Side-chain substitutions in a nanobody against RWD domain-containing protein 3

The starting design is a nanobody of 116 residues that has no reliably predicted position on its target, RWD domain-containing protein 3.

Target sequence: MAEEVRQELSALAAIFCGPNEWEMLSCSETDGAVFRIHTTAEGLVGEDVPLELAFHLPVGYPLCLPGISVTSEHLTRAQCVTAKEKLLGEARKLVSEPMVHELVLWIQQNLRLVLSQPETVSSHEKCTLPESATGDDGPWMTLLRLDHMRARTKYVKAVEKWASELRLTGRLMFMGKLILILLQGDRSNIKEYLILQKTSKVDVDSSGKKCKEKMISVLSETKVQTEHKRFLAFEVKEYSTLEELQKEFGAAGLGELFSECVLGLVK

Starting nanobody sequence: QLQLVESGGGLVQAGGSLRLSCTASGSTVAMGWFRQGPGKEREFVAYINFRRDRTYYADSVKGRFTISRDNAKNTLYLQMNSLKSEDTAVYYCAAPNPDHYKYLVWGKGTRVTVSS

Structure prediction before any mutation:
């Protein structure tokens, strides 16, 4: 680790010296540093908005970008994703220099750009250019299974809302007792979706109490390939037979996924 | 598509000197050296920020190693003086990956052996 990066970590710890403002999660010469900063940023009307910022400084930092995560009880998931994307955009300008304090200052002063701009940070305009058209930035695809959905109307609305907020497309599919969620989009946003599914208390037990836990299984995680359909929206679908479901997967270029991950679930 | 090619490794006695070179196939905003000793993880050695012409060193090499560049030839150098047995490693040249800023572009490495 370069001396300047160690100096950066020491300076951050001194700057964020209040109770619970700074937390080193791990630090090694081989894996780099992982830490959290709790801070406040200026909201639309000048109010203080609490933020948790998590950073991963890999061994090659600052020759490469840090990992960044934004969390707040006062932001939607879409706003947190937008904040992360804007911070990474700023970080690209600062490659080769220790940058974490600059990034924290930036979000503290510019949170209003996140709060007022729902979709101006779309990167799809670069997808037609040589660099952005490579498969490296391409969407990921994840297939999930849920074991039940008792508060169906409420939970379906939550599933759709979460997908929209995280800019994910795909399908919520019902066939008999089988409940599948297919997601396409940014890999980090899919990971946040899984966290929401595992931590949310949206569904209920048979007595109407919120469930402590939802059994969710990740059946597949893969990069979206050329032969795979690109879903333009997140939609809820219901199928009467296994053949209808299989035809839907086949028409989407996902016949192998159906055979490998879905067919064995039907009894 | 940036490519990095190291050269200049070899066998040298403790207290001796050695100069490594790294040639880049194109422009980059920074370049650096990393090393991996026997049974150890890859560690940072030095880097140079081309935009500000600043150099940075690991504590273990500060004062003994000098990183420099030849802008006209896209070549990075590492002058290693007062070599110790613990400097024995494969030395890697690295630069920011312009297609994937989360990753580095690496050379294949050049071996330096310091005998006592």
């Amino acid at each position: 680790m370069a001396e300047e990066v160690r100096q950066e970590l020491s300076a951050l710890a001194a700057i964020f010296c209040g109770p619970n403002e700074w937390e080193m999660l791990s630090c090694s010469e081989t894996d780099g540093a992982v830490f959290r900063i709790h801070t406040t940023a200026e909201g639309l009307v000048g109010e203080d908005v609490p933020l948790e910022l998590a950073f991963h400084l890999p061994v090659g930092y600052p020759l490469c970008l840090p990992g960044i995560s934004v969390t707040s009880e006062h932001l939607t998931r879409a706003q947190c994703v937008t904040a992360k994307e804007k911070l990474l955009g700023e970080a690209r300008k600062l490659v080769s220099e220790p940058m974490v304090h600059e990034l924290v200052l930036w979000i503290q002063q510019n949170l209003r750009l996140v709060l007022s701009q729902p979709e101006t940070v779309s990167s799809h305009e670069k997808c037609t250019l040589p660099e952005s058209a490579t498969g490296d930035d391409g969407p990921w695809m994840t297939l999930l299974r849920l074991d039940h959905m008792r508060a169906r109307t409420k939970y379906v609305k939550a599933v759709e809302k979460w997908a929209s907020e995280l800019r994910l497309t795909g399908r919520l599919m019902f066939m008999g007792k089988l409940i599948l969620i297919l997601l396409q989009g940014d890999r980090s946003n899919i990971k946040e979706y899984l966290i929401l599914q595992k931590t949310s208390k949206v569904d209920v037990d048979s007595s109407g109490k919120k469930c402590k836990e939802k059994m969710i299984s990740v059946l597949s995680e893969t990069k979206v390939q050329t032969e795979h359909k690109r879903f333009l929206a997140f939609e809820v679908k219901e199928y009467s037979t296994l053949e209808e479901l299989q035809k839907e997967f086949g028409a989407a270029g996902l016949g192998e996924l159906f055979s490998e991950c879905v067919l064995g679930l039907v009894k | 598509q940036l490519q990095l090619v190291e050269s200049g490794g070899g066998l040298v006695q403790a207290g001796g000197s050695l100069r490594l070179s790294c040639t880049a196939s194109g422009s980059t905003v920074a370049m650096g050296w990393f090393r991996q000793g026997p049974g150890k993880e890859r560690e940072f050695v030095a880097y140079i920020n081309f935009r500000r012409d600043r150099t940075y060193y690991a504590d273990s090499v500060k004062g003994r190693f000098t990183i420099s560049r030849d802008n006209a030839k896209n070549t990075l150098y590492l002058q290693m003086n007062s070599l110790k047995s613990e400097d024995t490693a494969v030395y890697y040249c690295a630069a920011p990956n312009p297609d994937h800023y989360k990753y580095l572009v690496w050379g294949k490495g050049t071996r330096v052996t310091v005998s006592s």

All structures and outcomes here come from computation, and none from experiment. Residues are numbered sequentially along each chain, without an antibody numbering scheme. Each design is made from and compared with the reference, the best design up to that point.

The first design changes G to L at position 32 and ranks lower than the start. A branched hydrocarbon replaces a single hydrogen, but neither version docks convincingly, so contacts cannot explain the result.

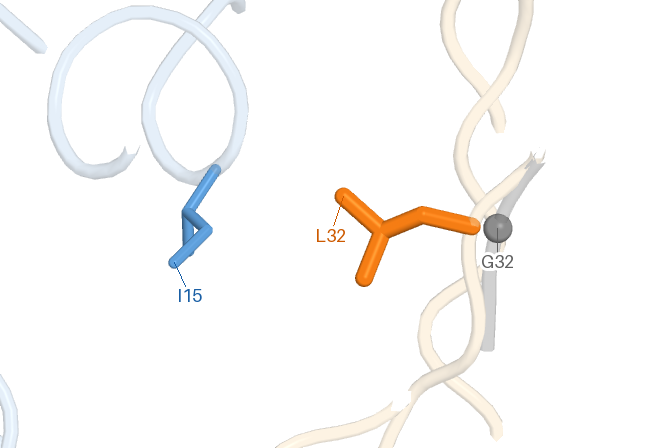
G to L at position 32 near target I15, with the old binder laid onto the new pose, the old side chain gray, the new one orange and target residues blue. In every panel, a dashed line is a polar contact in that particular model; the description keeps to bonds found in a majority of the models.

A to S at position 30 also scores below the start. Serine adds a hydroxyl to a small side chain in the first binding loop, and the placement remains uncertain.

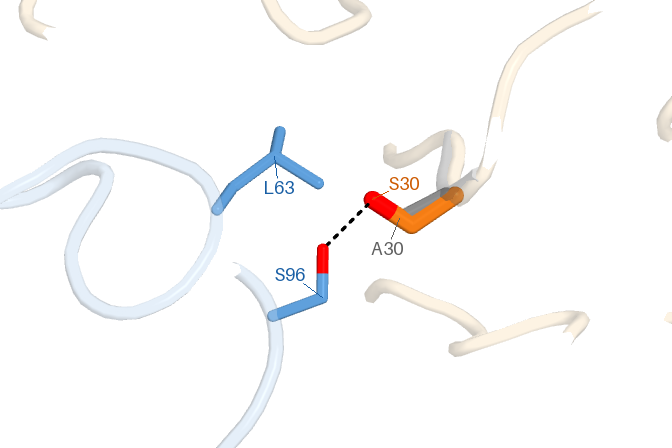
A to S at position 30, overlaid in the new pose with target L63 and S96.

With Y to L at position 101, the design ranks higher and becomes the reference. A credible pose now appears. L101, in the third binding loop, forms a backbone-to-backbone hydrogen bond with target L65 and rests against target L65, R92 and V95. Leucine probably fits this largely nonpolar patch better than the longer, hydroxyl-tipped tyrosine.

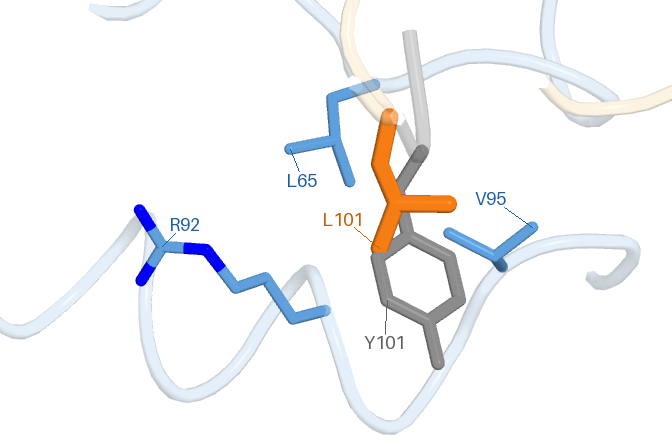
Y to L at position 101, with target L65, R92 and V95.

G to M at position 32 scores far below the reference. The glycine just grazes target L63, and with methionine the pose becomes unreliable. Since leucine also ranks lower here, the position may have no room for a large side chain.

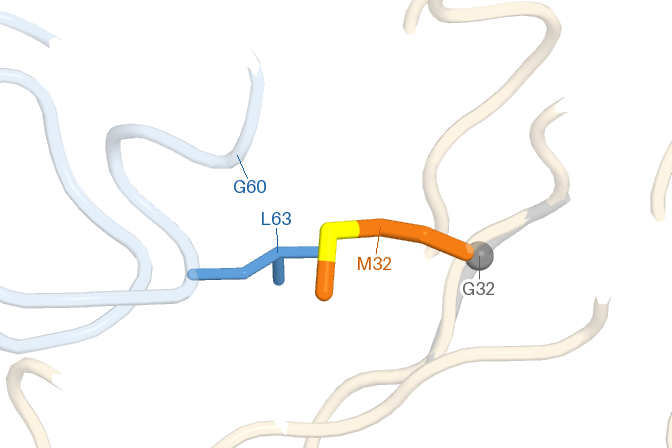
G to M at position 32, laid onto the earlier pose beside target G60 and L63.

Changing A to I at position 30 ranks far lower. Alanine lightly touches target L63 and S96, whereas the isoleucine design cannot be placed with confidence. A methyl group seems to suit this spot better than either branched bulk or the hydroxyl of serine.

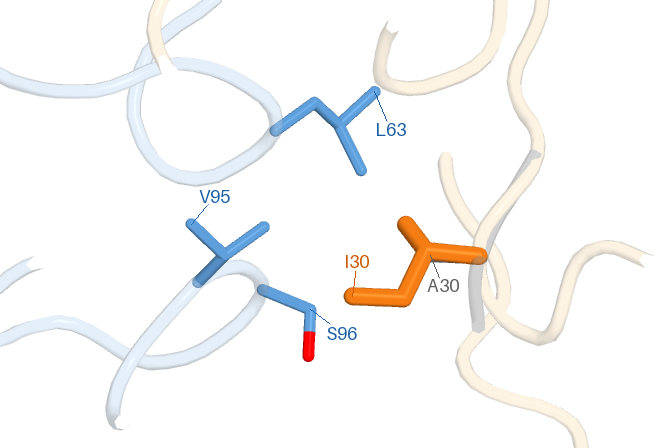
A to I at position 30, laid onto the earlier pose beside target L63, V95 and S96.

N to S at position 49 scores above the reference and is carried forward. Asparagine hydrogen-bonds to target S96 and E97 and also to the S96 backbone. Serine keeps both partners but gives up the backbone bond. Elsewhere, binder Y56 gains a hydrogen bond to target E97, and the backbones of binder Y57 and target E3 pair up. The shorter side chain may let its neighbours settle closer.

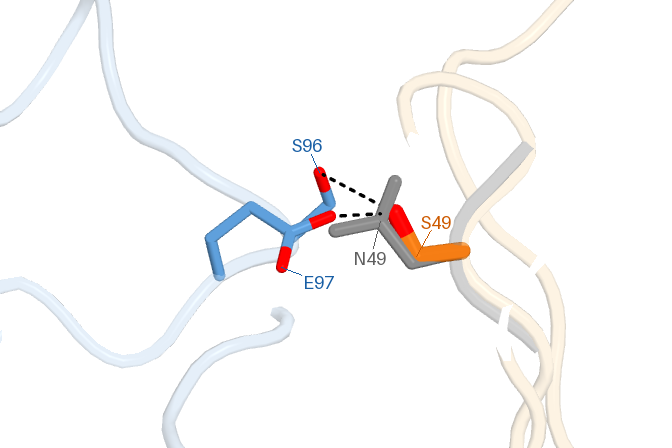
N to S at position 49, overlaid in the new pose with target S96 and E97.

The design with R to F at position 51 ranks lower. Arginine donates hydrogen bonds to the backbone of target K93 and V95. Phenylalanine has no side-chain donor and only brushes target E97. As the pose shifts, binder R54 gains a salt bridge to E97, but binder R52 loses its packing there and Y57 its bond to target E3. The new ion pair apparently does not repay these losses.

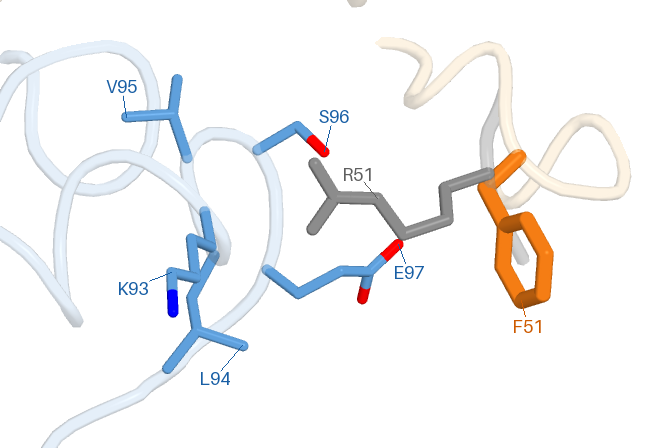
R to F at position 51, with target K93 through E97.

Together, R to V at position 52 and K to V at position 102 rank about level with the reference, and neither is kept. The valines lie against the same target residues as the longer side chains do, E97 and L65 respectively. The pose moves, bringing binder Y103 against target R187 and K191. The two charges may be dispensable in this arrangement, or opposing effects may cancel.

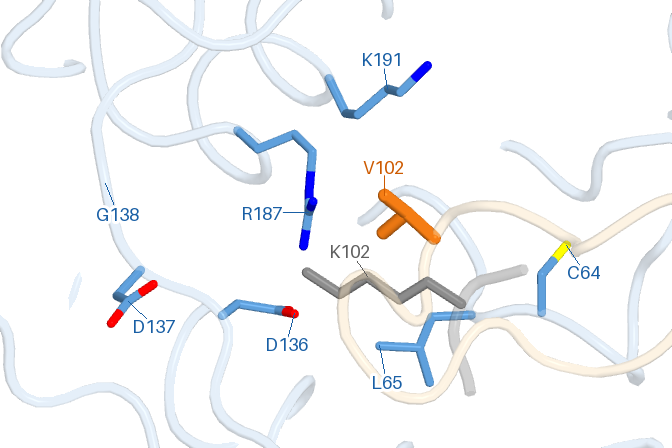
K to V at position 102, with target residues including C64, L65, R187 and K191.

H to K at position 100 scores below the reference. Histidine lies against target R167 and hydrogen-bonds to it, while lysine finds no lasting partner. A positively charged side chain that cannot accept a hydrogen bond is plausibly a poor neighbour for arginine.

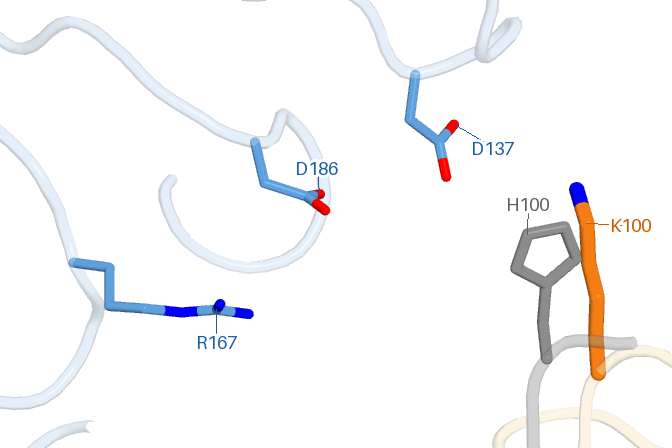
H to K at position 100, with target D137, R167 and D186.

V to N at position 29 ranks far lower. Valine makes glancing contact with target V95 and S96, and asparagine retains only the touch on S96. A polar amide may be unwelcome beside V95, although so small a change in contacts hardly explains the size of the drop.

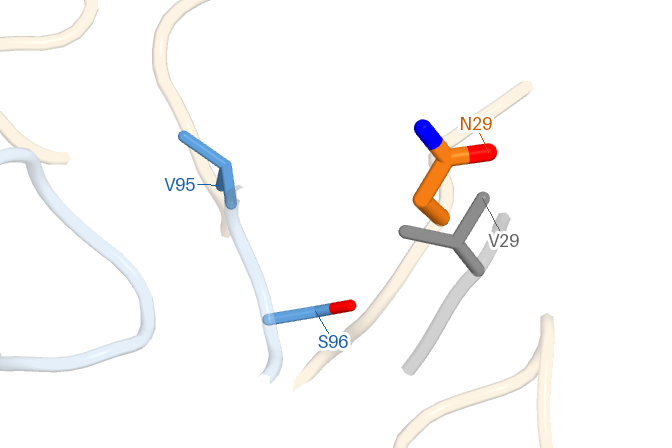
V to N at position 29, with target V95 and S96.

The substitution Y to E at position 56 ranks higher and gives a new reference. Tyrosine leans on target E4 and hydrogen-bonds to target E97. Glutamate instead sits against target A2 and E4 and hydrogen-bonds to the backbone of E3 and E4. These two begin a helix, where exposed amide groups welcome a carboxylate, which may outweigh the nearby negative charge of E4.

The pose shifts as well. Binder Y47 now meets target A2 and hydrogen-bonds to E4, while binder E41 approaches the like-charged target D31. The bonds from binder S49 to target E97 and from binder Y57 to target E3 are lost.

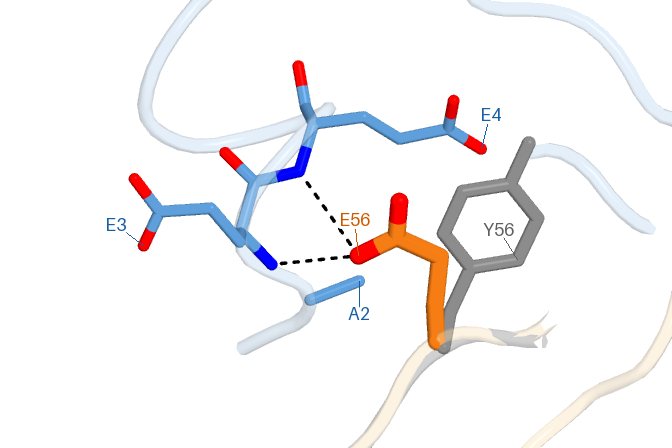
Y to E at position 56, overlaid in the new pose with target A2, E3 and E4.

Combining D to E at position 99 with H to N at position 100 scores above the reference, and both are retained. Position 99 has no persistent target contact in either form. H100 by now only skims target E131, so there is no bond to R167 to lose, and N100 has no steady partner. The contacts do not explain the gain, and neither substitution can be credited alone.

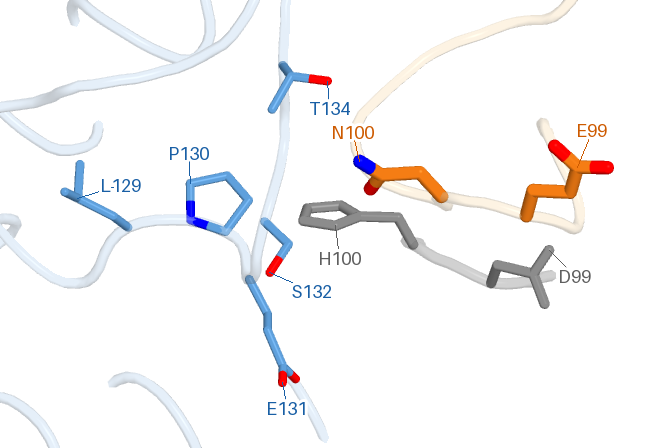
D to E at position 99 and H to N at position 100, with target L129 through S132 and T134.

R to N at position 52 ranks lower. In the current pose, arginine forms a salt bridge with target E4, hydrogen-bonds to the backbone of target S96 and lies along E97. The short, neutral asparagine keeps only a faint contact with E97. Reach and charge probably matter more now than in the valine design, whose reference uses this arginine only for packing.

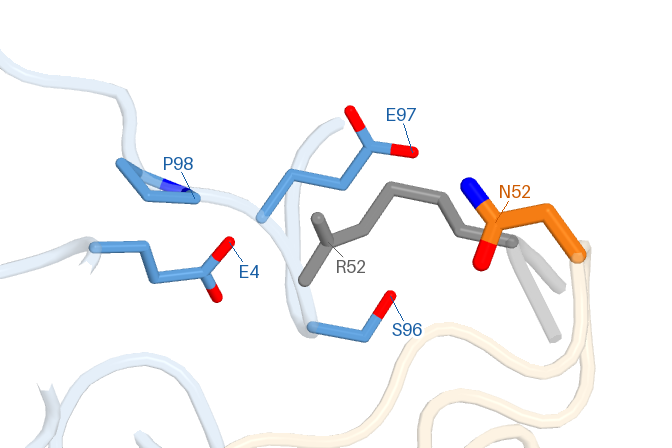
R to N at position 52, with target E4, S96, E97 and P98.

With M to Y at position 31, the design scores far below the reference. Both residues scarcely reach target L63, and the differences lie elsewhere. Binder F34 gains contact with L63, but binder F44 and Y47 lose their packing against target M1 and A2 respectively, and binder R52 loses its bond to the target S96 backbone. The rigid ring may disturb the binding face indirectly.

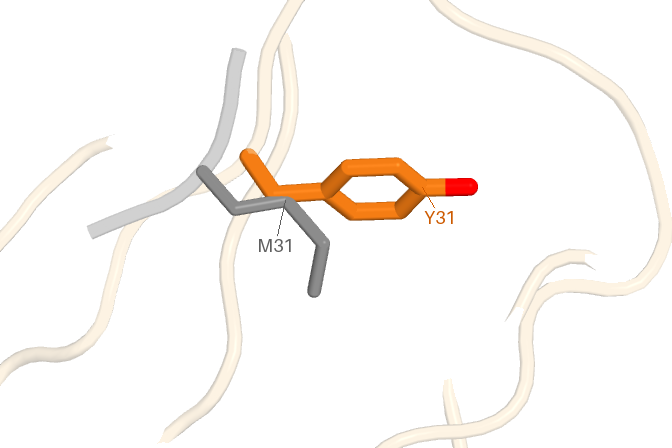
M to Y at position 31, with no target residue near enough to be drawn.

P to E at position 96 ranks far lower. Proline nestles against target L63 and V95, and the glutamate design has no dependable pose. Likely causes are a charge placed against nonpolar side chains and the loss of proline's restraint on the loop.

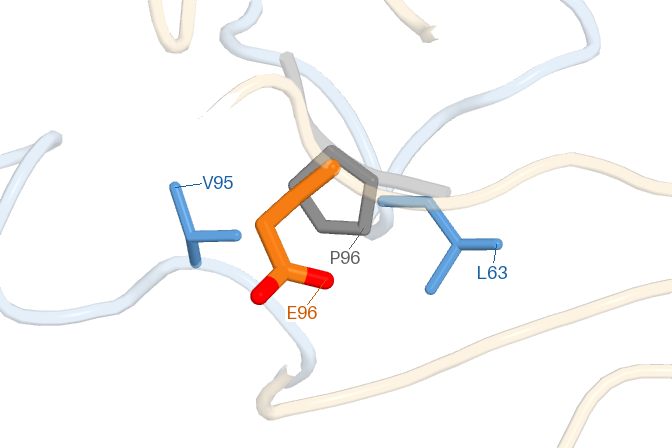
P to E at position 96, laid onto the earlier pose beside target L63 and V95.

V to Y at position 29 scores far below the reference. Tyrosine presses more fully against target V95 and S96 than valine does, but binder R51 loses its bond to the target K93 backbone and binder P96 its packing against target L63. Taken with the asparagine result, this suggests that the position needs a compact, nonpolar residue.

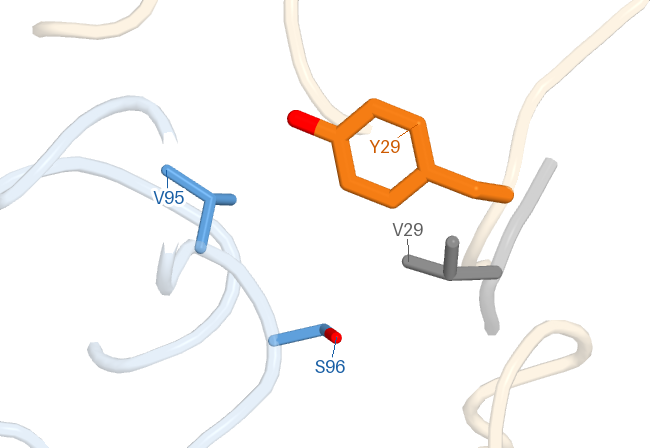
V to Y at position 29, with target V95 and S96.

The best design of the series carries S49, E56, E99, N100 and L101. It ranks far higher than the start, and its interface is predicted with confidence.

Final nanobody sequence: QLQLVESGGGLVQAGGSLRLSCTASGSTVAMGWFRQGPGKEREFVAYISFRRDRTEYADSVKGRFTISRDNAKNTLYLQMNSLKSEDTAVYYCAAPNPENLKYLVWGKGTRVTVSS

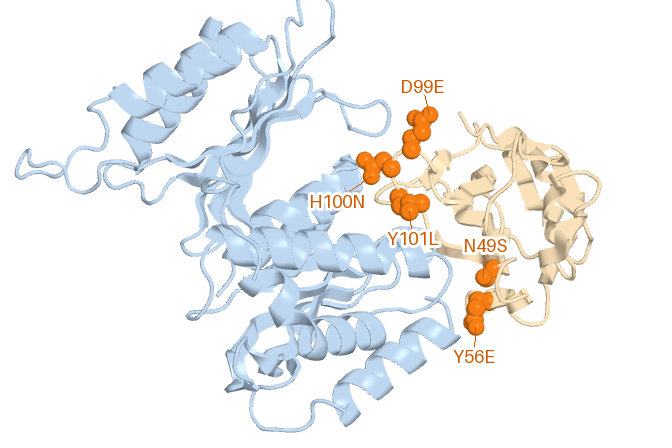
The final complex, with the target pale blue, the binder pale orange and the side chains that differ from the start as orange spheres.

Against this target, the predictions favor modestly sized nonpolar side chains over the loops bearing target L63, L65 and V95. Binder P96 and L101 fill that role, supported by A30 and L104. Along target K93 to E97, they favor a small hydrogen-bonding residue at binder position 49 and arginines at 51 and 52, which reach the target backbone and form salt bridges with E97 and E4 respectively. At the start of the target's first helix, they favor glutamate at binder position 56, with binder F44 and Y47 covering target M1 and A2. Binder R54, D59 and K102 add modelled salt bridges to target E4, R6 and the E256 and E260 pair, although no design tests these alone.

The changes to avoid are added bulk at binder positions 29 to 32, polar groups at 29 and 30, an acid at 96, tyrosine at 101, and loss of the arginines' hydrogen bonds. Predicted binding depends on the fit of the whole face, and a residue that hardly touches the target can still tolerate very little change.